Editing an antibody Fv against a Brassicaceae alpha crystallin/Hsp20 domain

The binder covered a largely β-strand surface of this small heat shock protein domain, where a hydrophobic patch lay among basic side chains and proline-containing loops. Every structure here was modelled, and every effect on binding was a computational judgement of the predicted interface, not a measurement.

Target sequence: MAYESKQLPDGKLYVRVDMPGVPSDNFTVSVTNGRVKVTGEAPAVGHDSSGRFYSGDVAMLSTPVDIPSHRIKTITKNGVTGLLIPPF

Starting Fv: VH: EVQLVESGGGLVQPGGSLRLSCVASGLTISDYVMSWVRQAPGKGLEWVSAISAGSGSTYYSDSVKGRFTISRDSSMNTLYLQMDSLRVEDTAVYFCARGAEYYDDGGPRDSLAPDYWGQGTLVTVSS VL: QSVVTQPPSVSAAPGQKVTISCSGGSFEFELADVSWYQQLPGTAPKLLIYDDNKRPSGIPDRFSGSKSGTSATLDITGLQTGDEADYYCGTLDDDLTNGVFGGGTKLTVL

The two are predicted to dock like this:
Amino acid sequence: MAYESKQLPDGKLYVRVDMPGVPSDNFTVSVTNGRVKVTGEAPAVGHDSSGRFYSGDVAMLSTPVDIPSHRIKTITKNGVTGLLIPPF
Amino acid sequence: EVQLVESGGGLVQPGGSLRLSCVASGLTISDYVMSWVRQAPGKGLEWVSAISAGSGSTYYSDSVKGRFTISRDSSMNTLYLQMDSLRVEDTAVYFCARGAEYYDDGGPRDSLAPDYWGQGTLVTVSS
Amino acid sequence: QSVVTQPPSVSAAPGQKVTISCSGGSFEFELADVSWYQQLPGTAPKLLIYDDNKRPSGIPDRFSGSKSGTSATLDITGLQTGDEADYYCGTLDDDLTNGVFGGGTKLTVL
């Protein structure tokens, strides 16, 4: 699972995660103990195989903080998911 | 009551320098993203520079990078813009602005979106 | 430069509704927050909308914002002659590093 991150001027963290085939309603994001974890499932389509599952840590915050998922802004488009993680 | 008061504008020749000041009251500037935004006569708003809350990381538009320096003095509660190698295109009213503060309870977020603006100070670069 | 685009002018009669658009065209625009500003003649800009659709205290609910896809909008209902001003959208550039404003929209109340 490819990803990249960038600290923004307003203190937010931008994370971009490649999860080809994952619909916008078929992923989760969590920040627990400073770990930014993303999961996603690309279901099987047509003549495809059994689908794909993505899971991994995409960032580690300097402070072991929990951030509720509803405070994390997300956009999924064309197999790419962007995250904005608020400052803590 | 929050106030931002800019000063230091004036008439300067191309290649010259000016230092703008923005004295804040009713807020501690190091708690906020602080910005300079300019507006050339009869033109729209142009973001110029910002300094992040806490860490004080600095950011510049491409049009001013390398020529302008944003800074702050927490003891004076004052934001500065040092403008060097000034050009005619830098002629504008310069506004000091405060970004919204992020609250842990889900209130307004700290951002580059200014929620309080000073009245501005005019910089005219002309021979 | 990834410029956000606004119409240069809009107009409507008192009591009517106008919609002002702000188009970015990028993935990063869809993710970034959009703010809206009113600038009355001879004054500093005033924040109307932040975080795409939220109003700061003291802004009446006849001002509303929304964002869908690569476009954000400011709606003003119940137009008053005092609403005649320039309106700007603000957001981040495609690098999410620098602030950027739209070119502004002049609202005329006829």
């Amino acid at each position: 699972m490819a990803y990249e991150s960038k600290q923004l001027p307003d203190g937010k963290l931008y994370v971009r995660v490649d999860m080809p085939g994952v619909p916008s309603d078929n992923f989760t994001v969590s920040v627990t103990n400073g770990r930014v974890k993303v999961t996603g499932e690309a279901p099987a389509v047509g003549h495809d195989s059994s689908g794909r599952f993505y899971s991994g840590d995409v960032a580690m915050l300097s402070t072991p903080v929990d951030i509720p998922s509803h405070r994390i802004k997300t956009i999924t488009k064309n197999g790419v998911t962007g995250l904005l993680i608020p400052p803590f | 009551e929050v106030q931002l008061v800019e000063s230091g504008g004036g008439l300067v020749q191309p290649g010259g320098s000016l230092r703008l000041s923005c004295v804040a009251s009713g807020l501690t500037i190091s708690d906020y993203v602080m910005s300079w935004v300019r507006q050339a006569p009869g033109k729209g708003l142009e973001w110029v520079s910002a300094i992040s809350a806490g860490s004080g990381s600095t950011y510049y538009s491409d049009s001013v990078k390398g020529r302008f320096t944003i800074s702050r003095d927490s003891s004076m509660n004052t934001l500065y813009l040092q403008m060097d190698s000034l050009r005619v295109e830098d002629t504008a009213v310069y506004f000091c602005a405060r970004g919204a503060e992020y609250y842990d309870d889900g209130g307004p977020r700290d951002s580059l979106a200014p929620d309080y603006w000073g009245q501005g100070t005019l910089v005219t670069v002309s021979s | 430069q990834s410029v956000v685009t606004q119409p240069p002018s809009v107009s409507a009669a008192p009591g009517q509704k106008v919609t002002i658009s702000c188009s970015g065209g990028s993935f990063e625009f869809e993710l970034a927050d959009v703010s809206w500003y009113q600038q009355l003649p001879g004054t500093a800009p005033k924040l109307l909308i932040y975080d795409d659709n939220k109003r700061p205290s003291g802004i009446p609910d006849r001002f509303s914002g929304s964002k869908s896809g690569t476009s954000a909008t400011l709606d003003i209902t119940g137009l008053q002659t005092g609403d005649e001003a320039d309106y700007y959208c603000g957001t981040l550039d495609d690098d999410l590093t620098n602030g950027v404003f739209g070119g502004g929209t002049k609202l005329t109340v006829l």

Binder residues are marked HC (heavy chain) or LC (light chain), and unmarked residues belong to the target. Numbering is sequential along each chain rather than following an antibody scheme.

At the start, LC Phe27 and LC Leu31 lay across the strands bearing Tyr14, Ile75, Val80 and Leu84, while acidic LC residues paired with Lys12, Arg16, Lys73 and Lys77. The HC touched loops at Pro9, Asp10 and Pro87. Each design was made from, and compared with, the best so far, called the parent sequence.

1. HC p.Tyr103Phe removed the hydroxyl from a CDR-H3 residue with no steady target contact. Predicted affinity was essentially unchanged, and the edit was not kept. The phenylalanine also stayed clear of the target, although LC Glu28 now touched Tyr14.

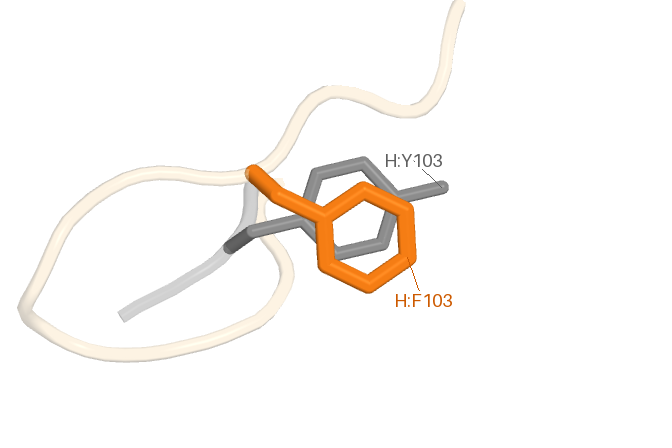
HC p.Tyr103Phe, with no target residue near enough to draw; close-ups show old side chains in gray, new ones in orange and target residues in blue. Only one of the repeated predictions is pictured each time, with dashes for its possible hydrogen bonds; only those that persist from model to model count as bonds in the text.

2. LC p.Leu96Met replaced a CDR-L3 leucine that rested on Leu8 and Tyr14. This design was a better predicted binder and became the parent sequence. Methionine kept those contacts and reached Leu84, perhaps because its longer, unbranched chain fitted the hydrophobic patch more closely. Hydrogen bonds also appeared from HC Asp105 to His70 and from the LC Ala32 backbone to Lys73.

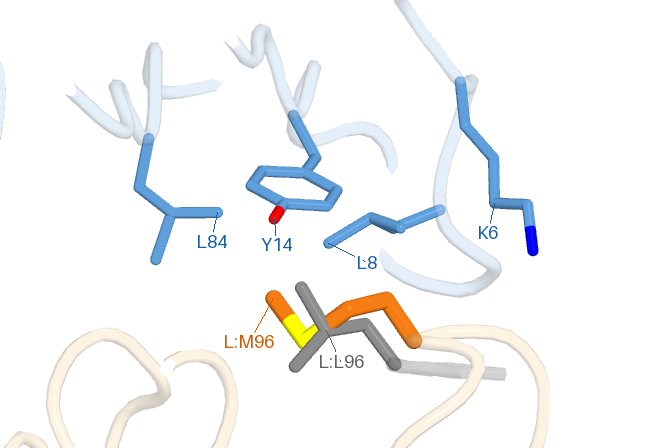
LC p.Leu96Met with target Lys6, Leu8, Tyr14 and Leu84.

3. LC p.Asp52Trp exchanged a CDR-L2 salt bridge partner of Lys73 for a large aromatic residue. Predicted affinity decreased, so the parent sequence stood. Tryptophan found no lasting contact, and LC Asp51 paired with Lys73 instead. The backbone hydrogen bonds from LC Leu31 and LC Ala32 to Lys73 vanished, as did the HC Asp105 bond to His70, suggesting that the bulk disturbed the fit.

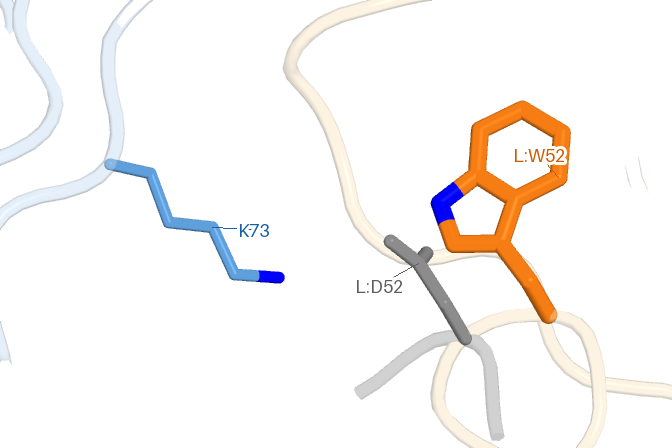
LC p.Asp52Trp with target Lys73.

4. LC p.Asn98Leu altered a CDR-L3 position that did not consistently touch the target. The result was a predicted gain, and the edit was carried forward. Leucine made no steady contact either, so the effect was probably indirect. HC Tyr59 gained hydrogen bonds to the backbone of Gln7 and Leu8, and HC Val33 shifted from Asp10 to Pro9, while the LC Ala32 bond to Lys73 and the LC Thr97 bond to Lys6 were lost.

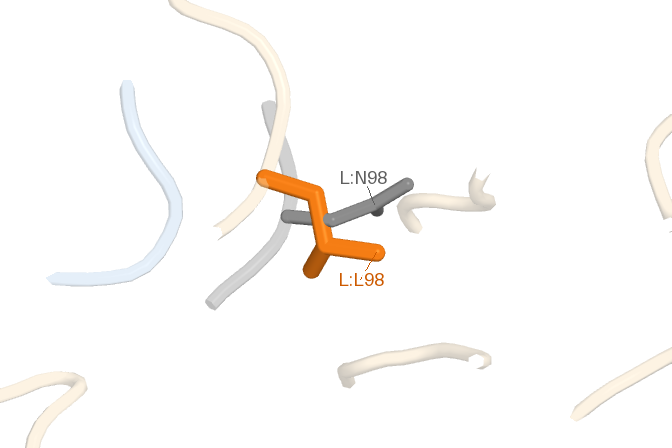
LC p.Asn98Leu, with no target residue near enough to draw.

5. LC p.Met96Leu restored the original residue where methionine now lay against Leu8 and Tyr14. The revertant was a poorer predicted binder, and methionine stayed. Leucine touched Lys6 and Tyr14 but missed Leu8, while HC Val33 slipped back to Asp10. Methionine had thus been favored in two backgrounds, plausibly for its flexible shape.

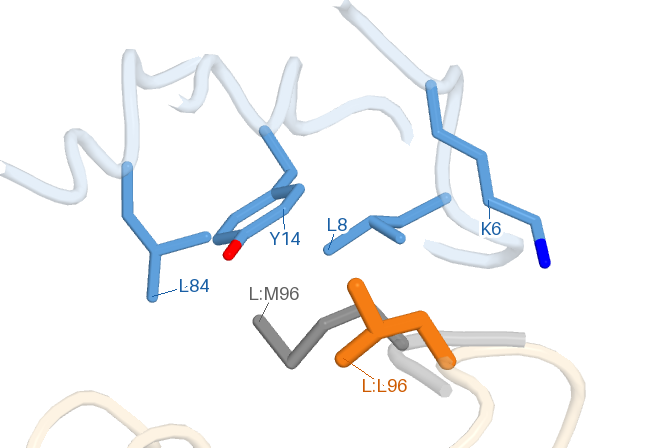
LC p.Met96Leu with target Lys6, Leu8, Tyr14 and Leu84.

6. HC p.Leu112Phe enlarged a CDR-H3 side chain that sat against Pro9. A predicted loss followed, and the edit was dropped. The ring touched both Pro9 and Asp10, but HC Tyr59 lost its hydrogen bond to Leu8 and HC Arg109 let go of Pro87. The extra volume may have pushed neighboring contacts apart.

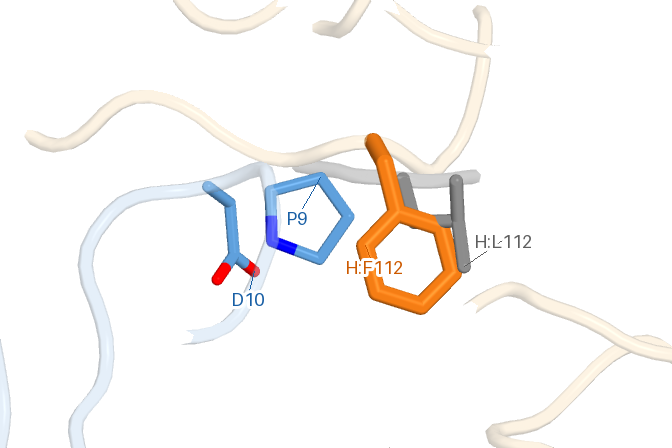
HC p.Leu112Phe with target Pro9 and Asp10.

7. LC p.Glu28Met took the charge from a CDR-L1 residue that formed a salt bridge with Arg16. Predicted affinity fell, and the glutamate was retained. Methionine settled on Tyr14, which apparently could not make up for the ion pair. HC Val33 and HC Leu112 also lost contact with Pro9.

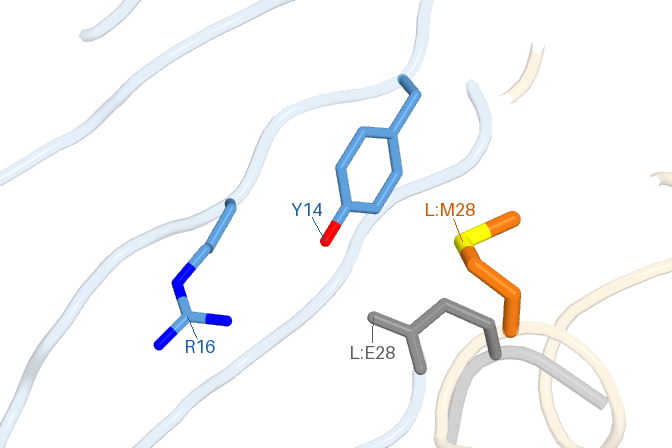
LC p.Glu28Met with target Tyr14 and Arg16.

8. LC p.Asp33Ala shortened a CDR-L1 residue that formed salt bridges with Lys12 and Lys73. The design was a comparable predicted binder, and the parent sequence remained. Alanine had no stable contact, and nothing shifted elsewhere. These ion pairs seemed to add little, as can happen when flexible lysines are equally well satisfied by water.

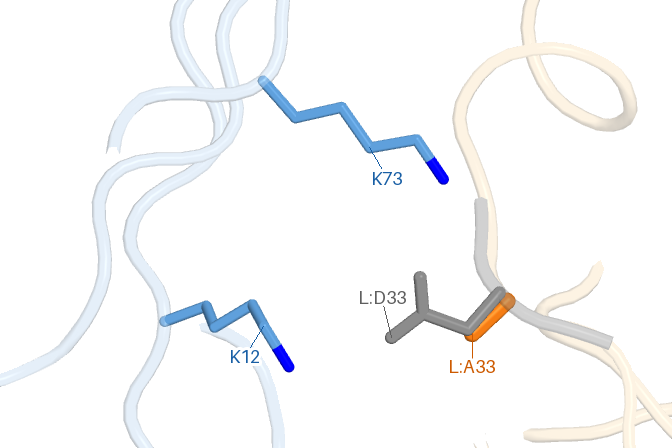
LC p.Asp33Ala with target Lys12 and Lys73.

9. HC p.Glu101Gln + p.Gly107Val changed two CDR-H3 residues, neither in steady contact with the target. Predicted affinity increased, and both edits entered the parent sequence. HC Val107 lay against Phe88, while HC Gln101 remained off the target. HC Asp110 reached Asp10, HC Arg109 left Pro87, and LC Asp33 lost its pairing with Lys12. The new hydrophobic contact may have helped, but so might the removed charge, and neither edit was tried alone.

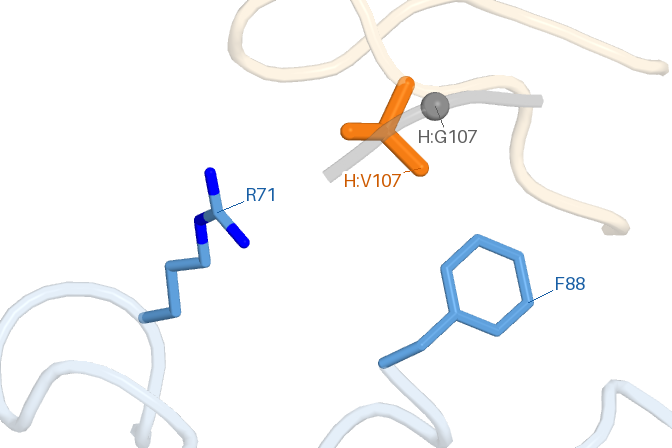
HC p.Gly107Val with target Arg71 and Phe88.

10. LC p.Asp95Tyr replaced a CDR-L3 residue whose backbone hydrogen-bonded to Lys6. There was no clear predicted gain or loss, and the edit was set aside. Tyrosine made the same bond, consistent with a main-chain contact that depended little on the side chain.

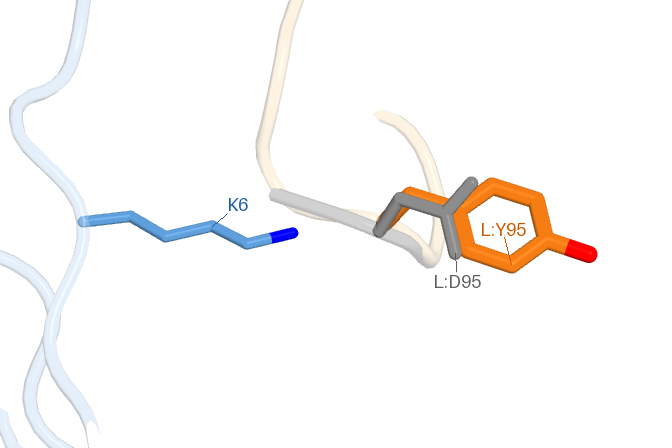
LC p.Asp95Tyr with target Lys6.

11. HC p.Tyr59His changed a CDR-H2 residue that lay along Gln7, Leu8 and Pro9 and hydrogen-bonded to the backbone of Gln7 and Leu8. Predicted affinity held about level, leaving tyrosine in place. Histidine lacked the hydrogen bonds but still covered Leu8 and Pro9, so a flat ring may have been enough.

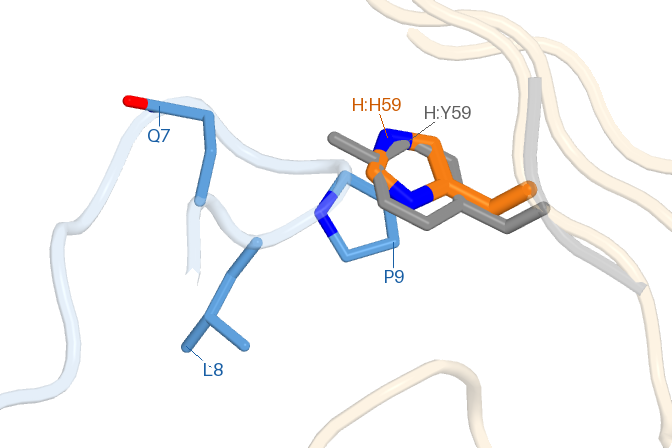
HC p.Tyr59His with target Gln7, Leu8 and Pro9.

12. HC p.Val33Phe put an aromatic ring in place of a CDR-H1 valine that touched Pro9. The predicted loss was large, and the edit was discarded. Phenylalanine still met Pro9, but HC Ser52 lost that contact and HC Tyr59 came away from Gln7. Crowding around the proline was the likely cause, and renewed LC salt bridges to Lys12 and Lys73 did not offset it.

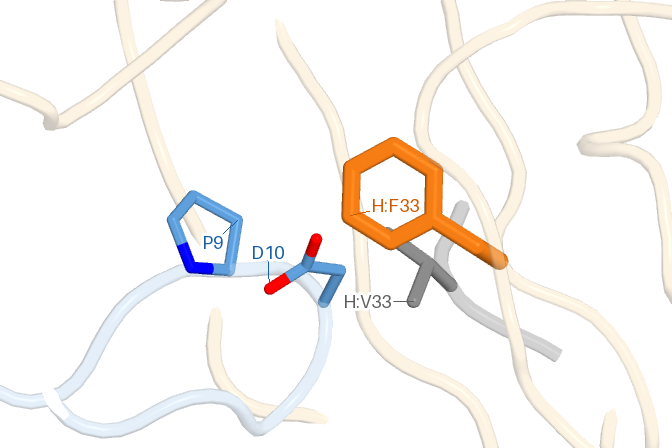
HC p.Val33Phe with target Pro9 and Asp10.

13. LC p.Ala32Ser + p.Asp52Val altered a CDR-L1 alanine that grazed Lys73 and Leu84, and the CDR-L2 aspartate, by now only brushing Lys73. Predicted affinity hardly moved, and neither edit was adopted. Serine remained at the edge of Lys73, and valine made no steady contact. The aspartate looked dispensable in this background, which fitted bulk as the earlier problem with tryptophan.

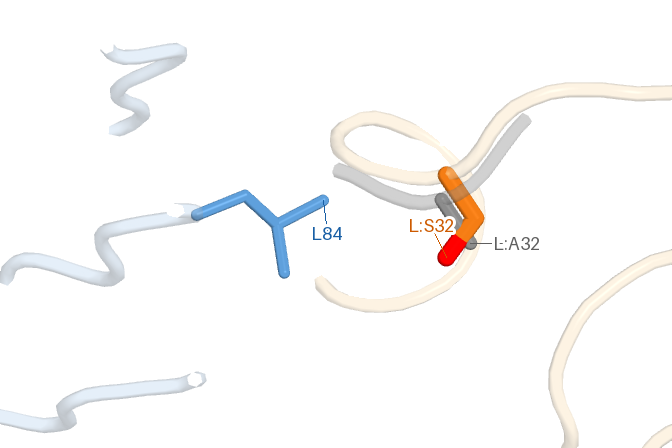
LC p.Ala32Ser with target Leu84.

14. HC p.Tyr59Glu substituted an acid for the ring bonded to Gln7 and Leu8 and resting on Pro9. This was a poorer predicted binder than the parent sequence and was not kept. Glutamate touched only Pro9, probably lacking the broad face with which tyrosine and histidine also covered Leu8.

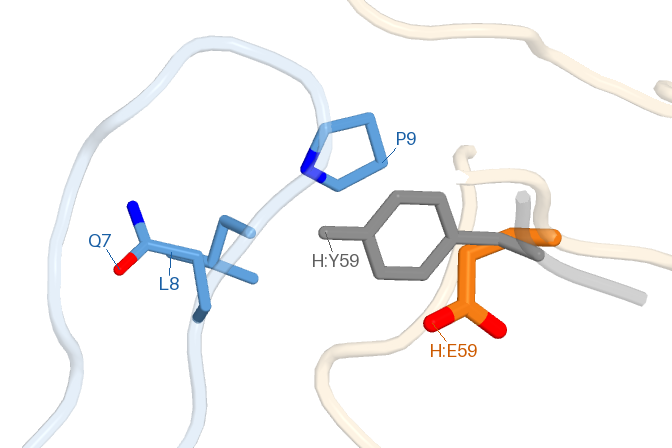
HC p.Tyr59Glu with target Gln7, Leu8 and Pro9.

15. HC p.Tyr59Leu placed a branched hydrophobic residue where tyrosine spanned Gln7 to Pro9. Predicted affinity decreased sharply, and tyrosine stayed. Leucine reached only Pro9, and HC Val33 lost its hold on that proline. Ring shape therefore seemed more important than hydrophobicity, though the contacts did not fully explain why leucine fared worse than glutamate.

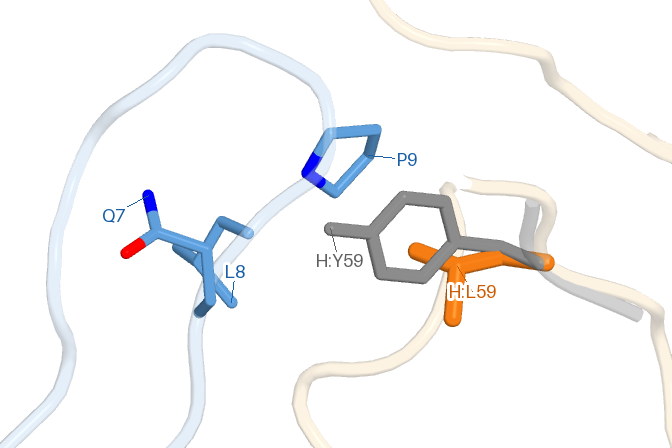
HC p.Tyr59Leu with target Gln7, Leu8 and Pro9.

16. LC p.Leu31Asn made polar a CDR-L1 residue nestled among Tyr14, Lys73, Thr74, Ile75, Gly82 and Leu84, with its backbone bonded to Lys73. It brought a predicted loss and was not carried forward. Asparagine preserved the backbone bond but otherwise touched only Ile75 and Gly82. Its amide was presumably a poor match for this largely nonpolar site.

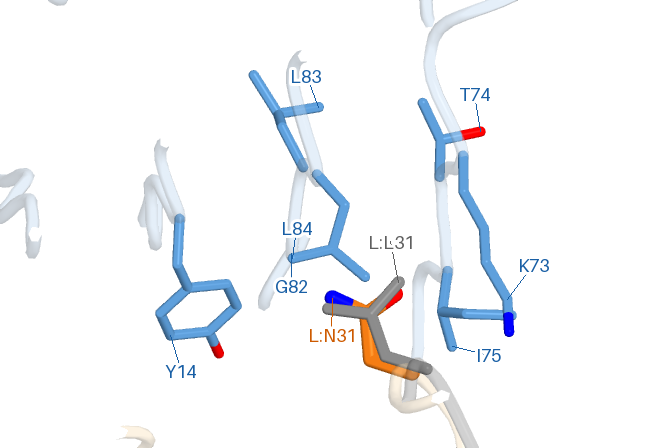
LC p.Leu31Asn with target Tyr14, Lys73, Thr74, Ile75, Gly82, Leu83 and Leu84.

17. HC p.Asp105Glu lengthened a CDR-H3 acid paired with Arg71. Predicted affinity was much the same, and the parent sequence was unchanged. Glutamate kept the salt bridge and added a hydrogen bond to His70, suggesting that either acid could serve.

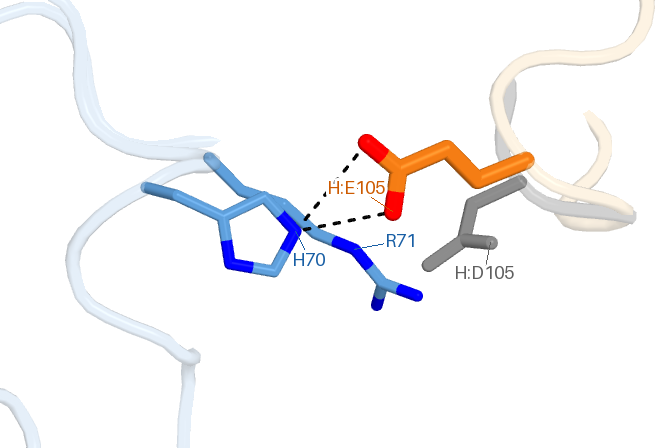
HC p.Asp105Glu with target His70 and Arg71.

The best overall was design 9, carrying HC p.Glu101Gln + p.Gly107Val and LC p.Leu96Met + p.Asn98Leu. It was a far better predicted binder than the starting Fv, although its modelled interface was only moderately confident.

Final Fv: VH: EVQLVESGGGLVQPGGSLRLSCVASGLTISDYVMSWVRQAPGKGLEWVSAISAGSGSTYYSDSVKGRFTISRDSSMNTLYLQMDSLRVEDTAVYFCARGAQYYDDGVPRDSLAPDYWGQGTLVTVSS VL: QSVVTQPPSVSAAPGQKVTISCSGGSFEFELADVSWYQQLPGTAPKLLIYDDNKRPSGIPDRFSGSKSGTSATLDITGLQTGDEADYYCGTLDDDMTLGVFGGGTKLTVL

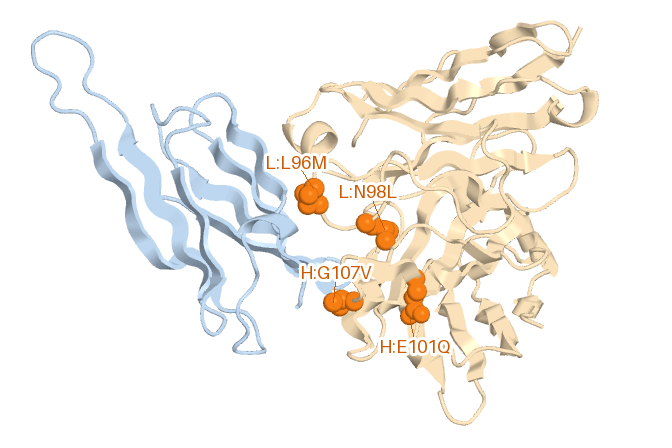
The final complex, with the target in pale blue, the binder in pale orange and side chains that differ from the start as orange spheres.

On the target's hydrophobic strands, the predictions favored a nonpolar leucine at LC 31 and methionine over leucine at LC 96, beside Tyr14. LC Phe27 also covered this patch but was never varied. Around Pro9, they favored a flat ring at HC 59, either tyrosine or histidine, with aliphatic residues at HC 33 and HC 112. Leucine at LC 98 appeared to help indirectly, and HC Val107 against Phe88 was favored in combination with HC Gln101.

Among the charges, the predictions favored keeping an acid at LC 28 opposite Arg16, accepted either acid at HC 105 opposite Arg71, and depended little on LC Asp33. The pairing of LC Glu30 with Lys77 went untested. Changes to avoid, by these predictions, were bulky aromatics at HC 33, HC 112 or LC 52, a polar residue at LC 31, and loss of the ring at HC 59.